The target is the chi subunit of DNA polymerase III from Pseudomonadota, part of the machinery that copies bacterial DNA. Its binding site is built mostly from loops and mixes hydrophobic side chains with charged ones and exposed backbone.

Target sequence: MTQIDFYTHAEDKLQTACTLAGKAMAIDLRVLMLTADTAMAARIDQLLWNYPATAFIPHCRFGDPLADVTPVIIDHRADQMMANGPHDDLLVNLCSDCPPIFSRFQRVIEIVGMDDDDRQLARERFRFYRDRGYEIRTHDIGKMSGKGSGGDGGNGAVRHEE

The starting design is a 92-residue minibinder: ETFEYRADPDRVPELAPDLRVSVYRLRDAADGRRRLYVFVRYRGEQYALEADRLSENTLRLYPYPGAPESRLSAFSEAILEQIVARALELLR

Computed backbone of the complex, before any changes:
Amino acid sequence: MTQIDFYTHAEDKLQTACTLAGKAMAIDLRVLMLTADTAMAARIDQLLWNYPATAFIPHCRFGDPLADVTPVIIDHRADQMMANGPHDDLLVNLCSDCPPIFSRFQRVIEIVGMDDDDRQLARERFRFYRDRGYEIRTHDIGKMSGKGSGGDGGNGAVRHEE
Amino acid sequence: ETFEYRADPDRVPELAPDLRVSVYRLRDAADGRRRLYVFVRYRGEQYALEADRLSENTLRLYPYPGAPESRLSAFSEAILEQIVARALELLR
């Protein structure tokens, strides 16, 4: 069923989300990036236009005429949720809680920043998934960043660790 | 409507200001088939085109069928040539 992946010790939560969305797109995954509000959606939009440096990650908002061809969709938390979108491979959750639609995706990425409040909310999301029997993998990107050569595209292999 | 262009492989394409190009082979949401898509940002607007790579240095562009049929008409021939040249460079 849905695979849950926590990426911890993210120094820049939004940039981490964009990097992971780009890696997912590169392996033919259709991605929904779900943000807490419209301001966060606008920040993600700006980041995706500037990454990678020589191109950009193709993206649009939920409901855009280009949505069906676009590998990355940005949406914000609202009453209306995507019901039958083609972007069901990967959910990048940038909300503080677990969105009700999470189980419709093959995979969910959770990102944990350095802030204490963010880590506390992430522990609540972790408990939510664990208590429901989902398989959870954790990736300490502080350790990956300390080991990594800084490579794009080829770096960031998912590591299975507790 | 289509646009076909053979780019010079020995030249780095010079792009108009505000022209950005990205190219990916992606699964089409409607039929699940993998196709080559060229994504364009130009003058603050975003476009998606379908493409066929006819040879190492030749690309044929098509309008994306989910958008207005006149998508190629949003671009001059010079801009379309730059889009193809850049897409081929990115595909190398």

The binder lays its strands across a hydrophobic patch formed by target Phe56, Pro58, Val69 and Pro71, and also reaches target Trp49 and Asp28. All structures and binding effects here are inferred by computation, not observed in experiments. Each trial makes one or more swaps in the parent, the best binder so far.

## Positions 22 and 48

What happens on changing serine 22 to phenylalanine and alanine 48 to serine? Predicted binding is greatly reduced. In the parent, Ser22 rests against target Phe56 and hydrogen-bonds to its backbone, while binder Ala48 only grazes the target. The variant has no reliable bound arrangement. The ring may be too bulky for position 22, though the two swaps cannot be separated.

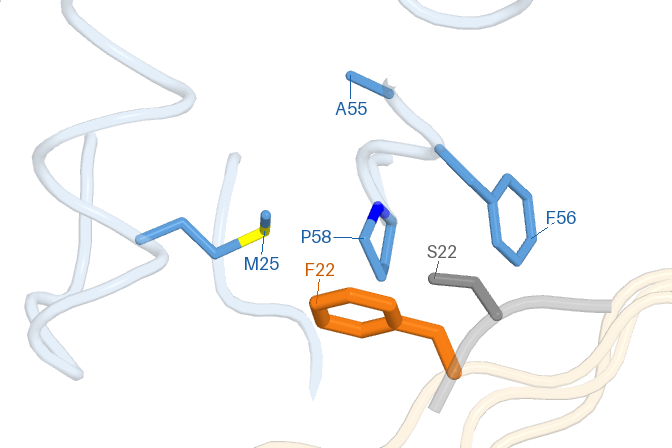
Serine 22 to phenylalanine near target Phe56 and Pro58, with the old side chain gray, the new one orange and target residues blue. In every panel, a dashed line is a polar contact in that particular model; the text counts only contacts that most of the models share.

## Position 29

How does alanine 29 to arginine fare? The modelled interaction gets weaker. The binder's loop alanine brushes target Arg30 and Asp68, but the arginine finds no lasting partner. The binder shifts, losing its Arg34 salt bridge to target Asp28 and some packing against target Val69 and Pro71, which may explain the decline.

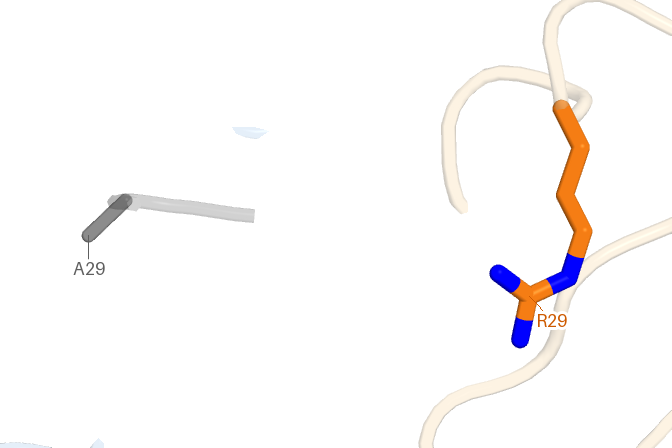
Alanine 29 to arginine, with the old binder overlaid on the new pose and no target residue close enough to draw.

## Positions 22, 25 and 29

What about serine 22 to isoleucine, arginine 25 to tyrosine and alanine 29 to tyrosine? Predicted binding is essentially unchanged, and the parent stays. Binder Ile22 trades a hydrogen bond for packing against target Pro58. The binder's Tyr29 engages target Arg30 and Pro86, while its residue 25 remains peripheral. The pose moves and other contacts drop away, perhaps offsetting these gains.

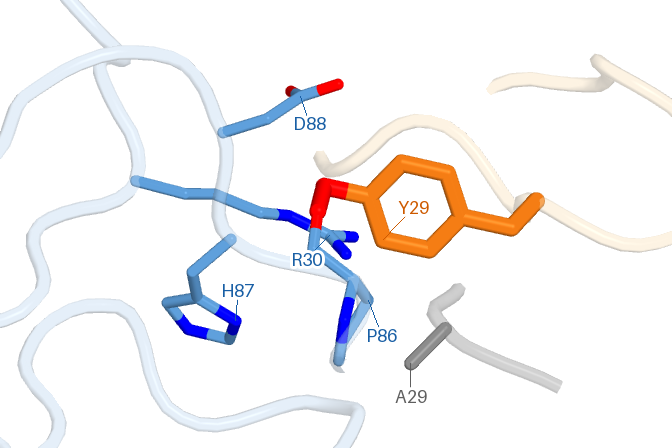
Alanine 29 to tyrosine near target Arg30 and Pro86, with the old binder overlaid on the new pose.

## Positions 24, 27 and 40

What follows from tyrosine 24 to lysine, arginine 27 to serine and valine 40 to tryptophan? Predicted affinity decreases sharply. Binder position 24 loses its packing against target Met25 and Pro58, and the new tryptophan hardly reaches the target. The binder shifts, and both salt bridges to target Asp28 disappear. Losing packing and charge pairing together is a plausible cause.

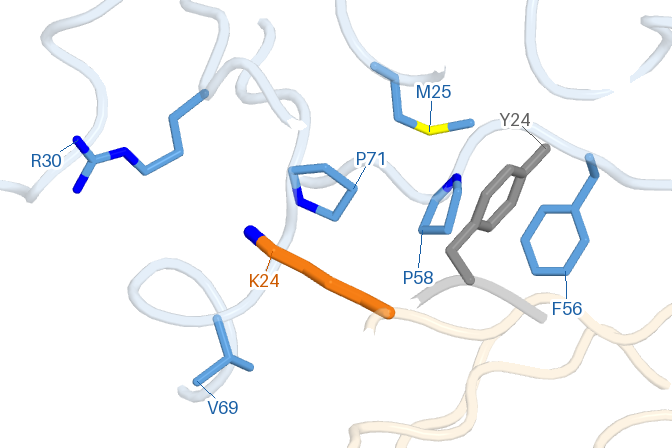
Tyrosine 24 to lysine, with target Met25, Pro58, Val69 and Pro71.

## Positions 22, 24 and 46

What do serine 22 to alanine, tyrosine 24 to alanine and glutamine 46 to methionine do together? Predicted binding is improved, and this becomes the parent. Binder Ala22 and Met46 both lie against target Phe56 and Pro58, at the cost of hydrogen bonds to the target backbone. Binder Ala24 makes little contact, but removing the ring may let the strands settle differently: the pose shifts, and binder Leu26 now reaches target Arg30.

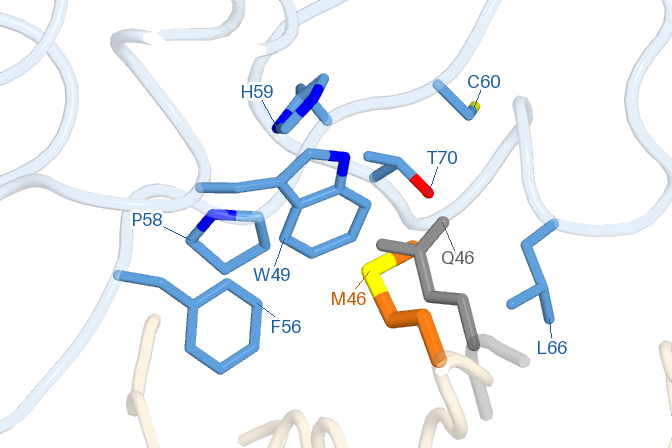
Glutamine 46 to methionine among target Trp49, Phe56, Pro58 and His59.

## Position 39

What is the effect of phenylalanine 39 to arginine? It is predicted to be severely damaging. Binder Phe39 spans target Phe56, Pro58, Val69, Thr70 and Pro71, and with arginine no dependable complex emerges. Burying a charge in this largely nonpolar patch probably strips it of water without offering a partner in return.

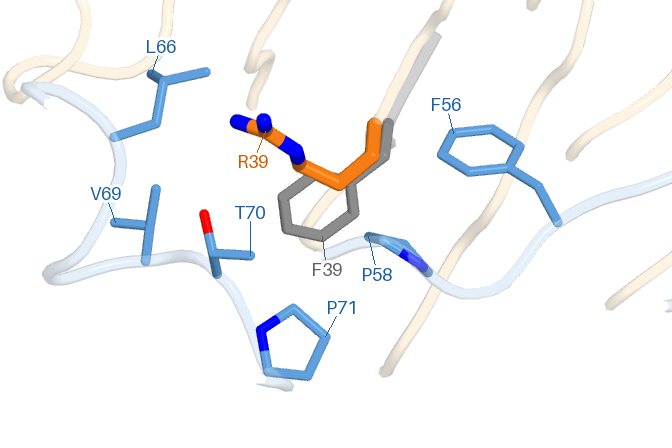
Phenylalanine 39 to arginine, overlaid on the parent's pose, with target Phe56, Pro58, Val69 and Pro71.

## Positions 46 and 66

What if we change methionine 46 to glutamine, its starting residue, and glycine 66 to proline? The pair is predicted to be tolerated, and the parent is kept. Binder Gln46 touches target Trp49 and Pro58 and regains its bond to the target's His59 backbone, while the proline makes no stable contact. This suggests the earlier gain owes more to the alanines than to methionine.

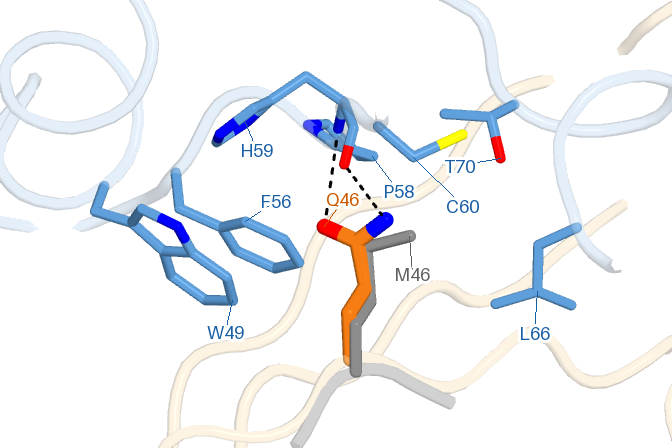
Methionine 46 to glutamine beside target Trp49, Pro58 and His59.

## Positions 21 and 69

How do valine 21 to phenylalanine and glutamate 69 to lysine affect the binder? The predicted effect is about neutral, so neither is retained. Either side chain at binder position 21 only skims target Ala55 and Phe56. The charge reversal falls at a loop position with no lasting target contact, which probably explains its lack of effect.

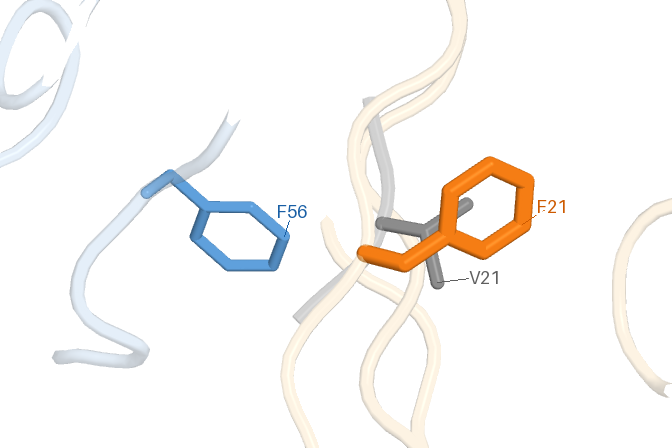
Valine 21 to phenylalanine, with target Phe56.

## Positions 46 and 74

What comes of methionine 46 to arginine with alanine 74 to valine? Predicted affinity holds roughly steady, leaving the parent in place. Binder Arg46 keeps contact with target Trp49, bonds to the target's His59 backbone and forms a salt bridge with target Asp64. Binder position 74 stays off the interface. Position 46 seems able to accommodate charge because polar partners are within reach.

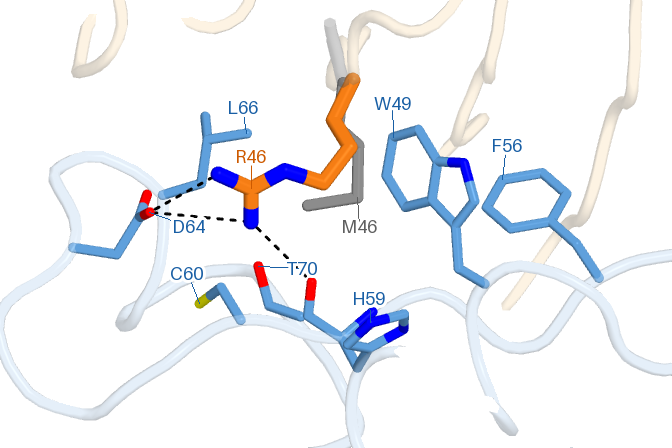
Methionine 46 to arginine, with target Trp49, His59 and Asp64.

## Positions 22, 26 and 40

Where do alanine 22 to valine, leucine 26 to glutamate and valine 40 to isoleucine lead? Predicted binding is reduced. Contacts at binder positions 22 and 40 stay the same, but the glutamate abandons leucine's packing against target Arg30, Val69 and Pro71. That makes it the likeliest cause, since a carboxylate is a poor substitute for a hydrophobic surface.

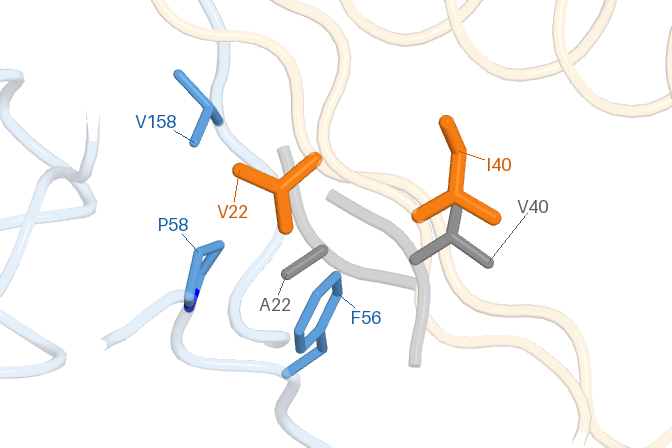
Alanine 22 to valine and valine 40 to isoleucine, with target Phe56 and Pro58.

## Position 66

Does glycine 66 to valine alter the interaction? Predicted binding is about the same, and the parent keeps its glycine. That residue only brushes target Pro65, and valine makes no persistent contact, so little seems to depend on this position.

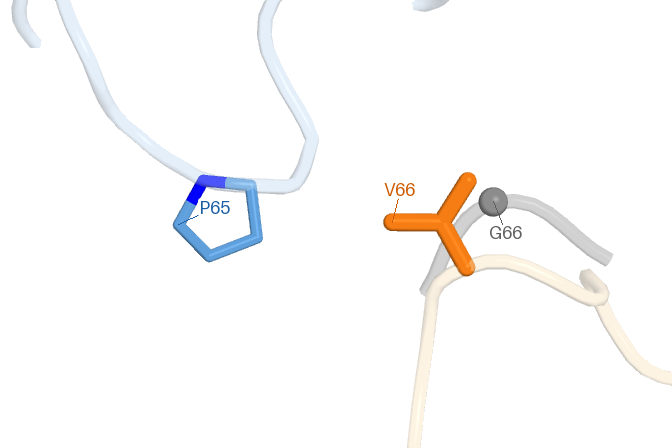
Glycine 66 to valine, with target Pro65.

## Positions 25, 66 and 86

What results from arginine 25 to lysine, glycine 66 to asparagine and arginine 86 to tyrosine? The set is predicted to be tolerated, but is not carried forward. As the pose shifts, the backbone of binder Lys25 bonds to target Asp28, while the tyrosine loses arginine's bond to the target's Thr54 backbone. These changes may cancel, and the asparagine finds no steady partner.

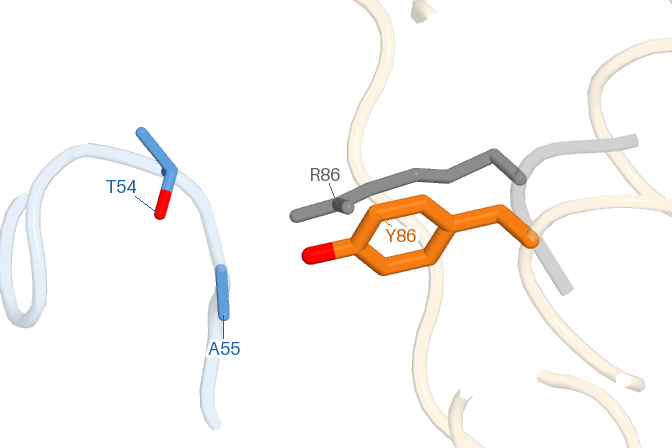
Arginine 86 to tyrosine near target Thr54 and Ala55.

## Positions 26 and 46

How does the binder respond to leucine 26 to phenylalanine and methionine 46 to tryptophan? The predicted effect is negative. Binder Phe26 gains target Asp28 but leaves Val69, and binder Trp46 gains target Leu66 and Thr70 but leaves Phe56. The rigid rings may fit the central patch less well, though neither can be blamed individually.

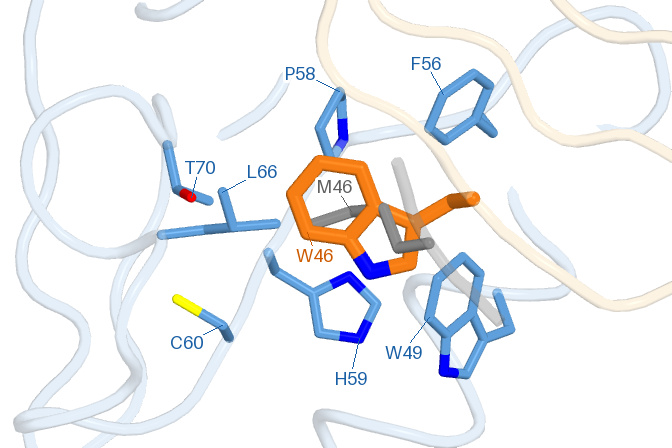
Methionine 46 to tryptophan among target Trp49, Phe56, Leu66 and Thr70.

## Positions 20 and 21

What about arginine 20 to leucine plus valine 21 to leucine? The modelled interaction is about as strong as before, and the parent stands. Binder Leu20 loses the hydrogen bond to the target's Ala55 backbone but still leans on target Phe56, while binder Leu21 remains marginal. That bond appears dispensable here.

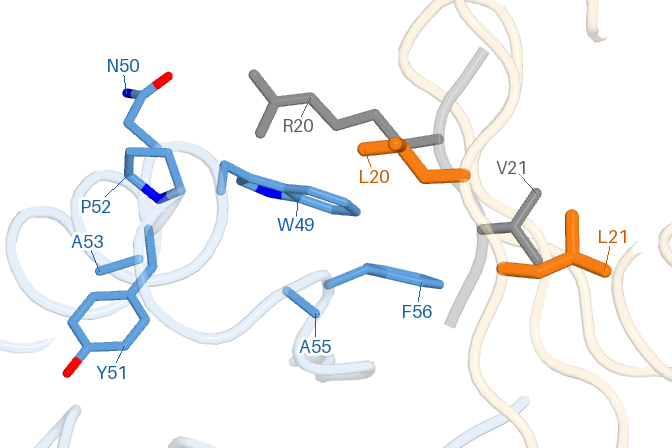
Arginine 20 to leucine and valine 21 to leucine, with target Trp49, Ala55 and Phe56.

## Position 34

What does arginine 34 to leucine do? Predicted affinity increases, giving a new parent. Binder Arg34, salt-bridged to target Asp28 in the starting design, by now hardly reaches it. Leucine packs against that aspartate, as does binder Arg25, and binder Ala24 gains contact with target Met25 and Pro71. Replacing a long, underused side chain may let its neighbours sit closer.

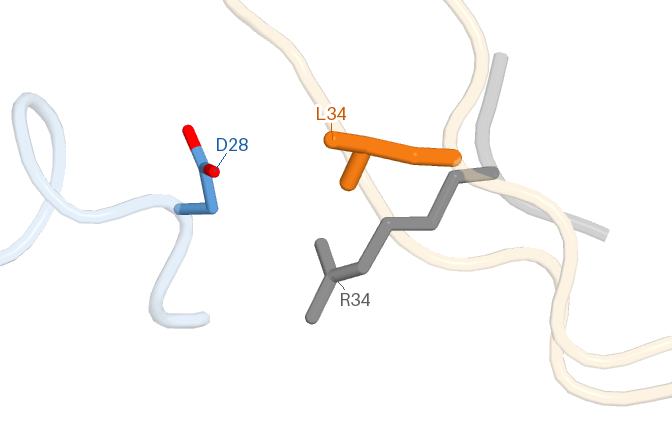
Arginine 34 to leucine beside target Asp28.

## Positions 26 and 29

What happens with leucine 26 to methionine and alanine 29 to arginine? The pair is predicted to be advantageous and enters the parent. Binder Met26 preserves leucine's contacts with target Arg30, Val69, Thr70 and Pro71. Binder Arg29 rests on target Pro86, bonds to its backbone and forms a salt bridge with target Asp88, despite the like charge of target Arg30 nearby.

The same arginine alone reduces predicted binding in the starting design. Its value therefore seems to depend on the methionine, the swaps adopted in between, or both.

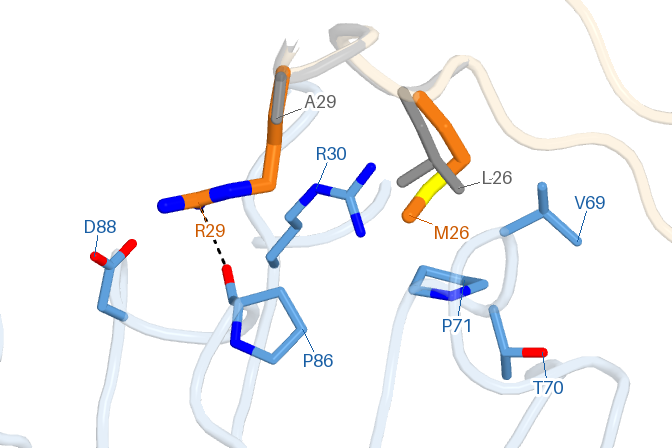
Leucine 26 to methionine and alanine 29 to arginine, with target Arg30, Pro71, Pro86 and Asp88.

## Positions 20 and 39

How do arginine 20 to tyrosine and phenylalanine 39 to methionine fare? The modelled interaction gets weaker. Binder Tyr20 still touches target Phe56 but loses the bonds to the backbone of target Trp49, Ala53 and Ala55. Binder Met39 no longer reaches target Phe56 or Pro71. Since leucine is tolerated at position 20 in an earlier parent, the missing ring at 39 is the stronger suspect.

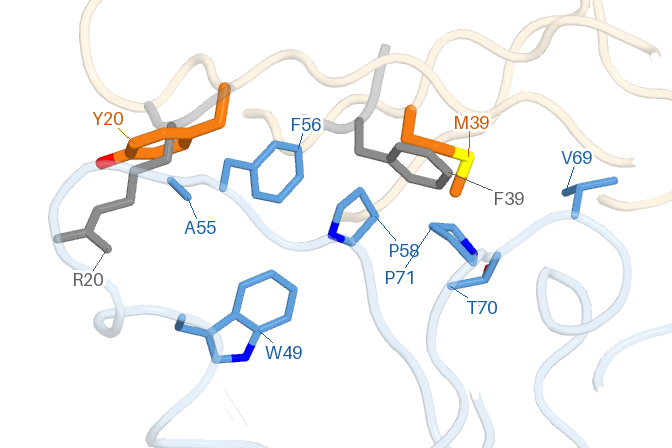
Phenylalanine 39 to methionine and arginine 20 to tyrosine, with target Trp49, Ala55, Phe56 and Pro71.

## What this target wants

The best design comes from the trial pairing leucine 26 to methionine with alanine 29 to arginine. It also inherits Ala22, Ala24, Leu34 and Met46. Its predicted binding is greatly improved over the start, and its interface is modelled with confidence.

Final sequence: ETFEYRADPDRVPELAPDLRVAVARMRDRADGRLRLYVFVRYRGEMYALEADRLSENTLRLYPYPGAPESRLSAFSEAILEQIVARALELLR

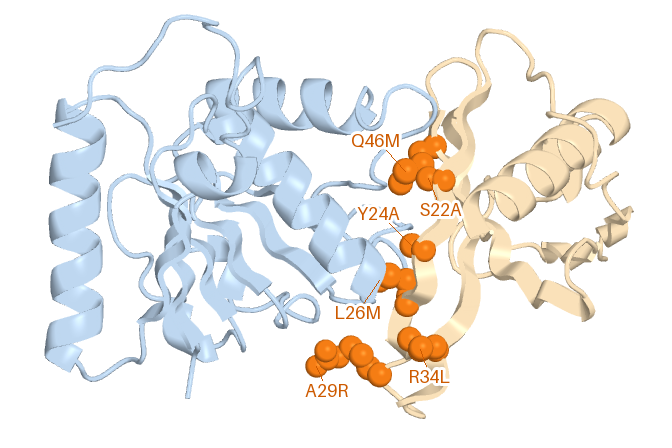
The final complex, with the target pale blue, the binder pale orange and side chains that differ from the start as orange spheres.

The predictions favor a closely fitted hydrophobic centre. Binder Phe39 covers the target's Phe56, Pro58, Val69 and Pro71, supported by small side chains at binder positions 22 and 24 and by leucine or methionine at 26. Binder position 46 suits a long, flexible side chain against target Trp49, whether methionine, glutamine or arginine.

Around that centre, the predictions favor binder Leu34 against target Asp28 and, in this setting, binder Arg29 reaching target Asp88. Binder Arg20 and Arg86 add hydrogen bonds but appear replaceable, and binder positions 21, 66, 69 and 74 seem to matter little.

The clearest thing to avoid is a charged side chain such as arginine at binder position 39. Combined swaps also argue, less directly, against methionine there, phenylalanine at 22, glutamate at 26, large rings at both 26 and 46, and lysine at 24 together with serine at 27 and tryptophan at 40.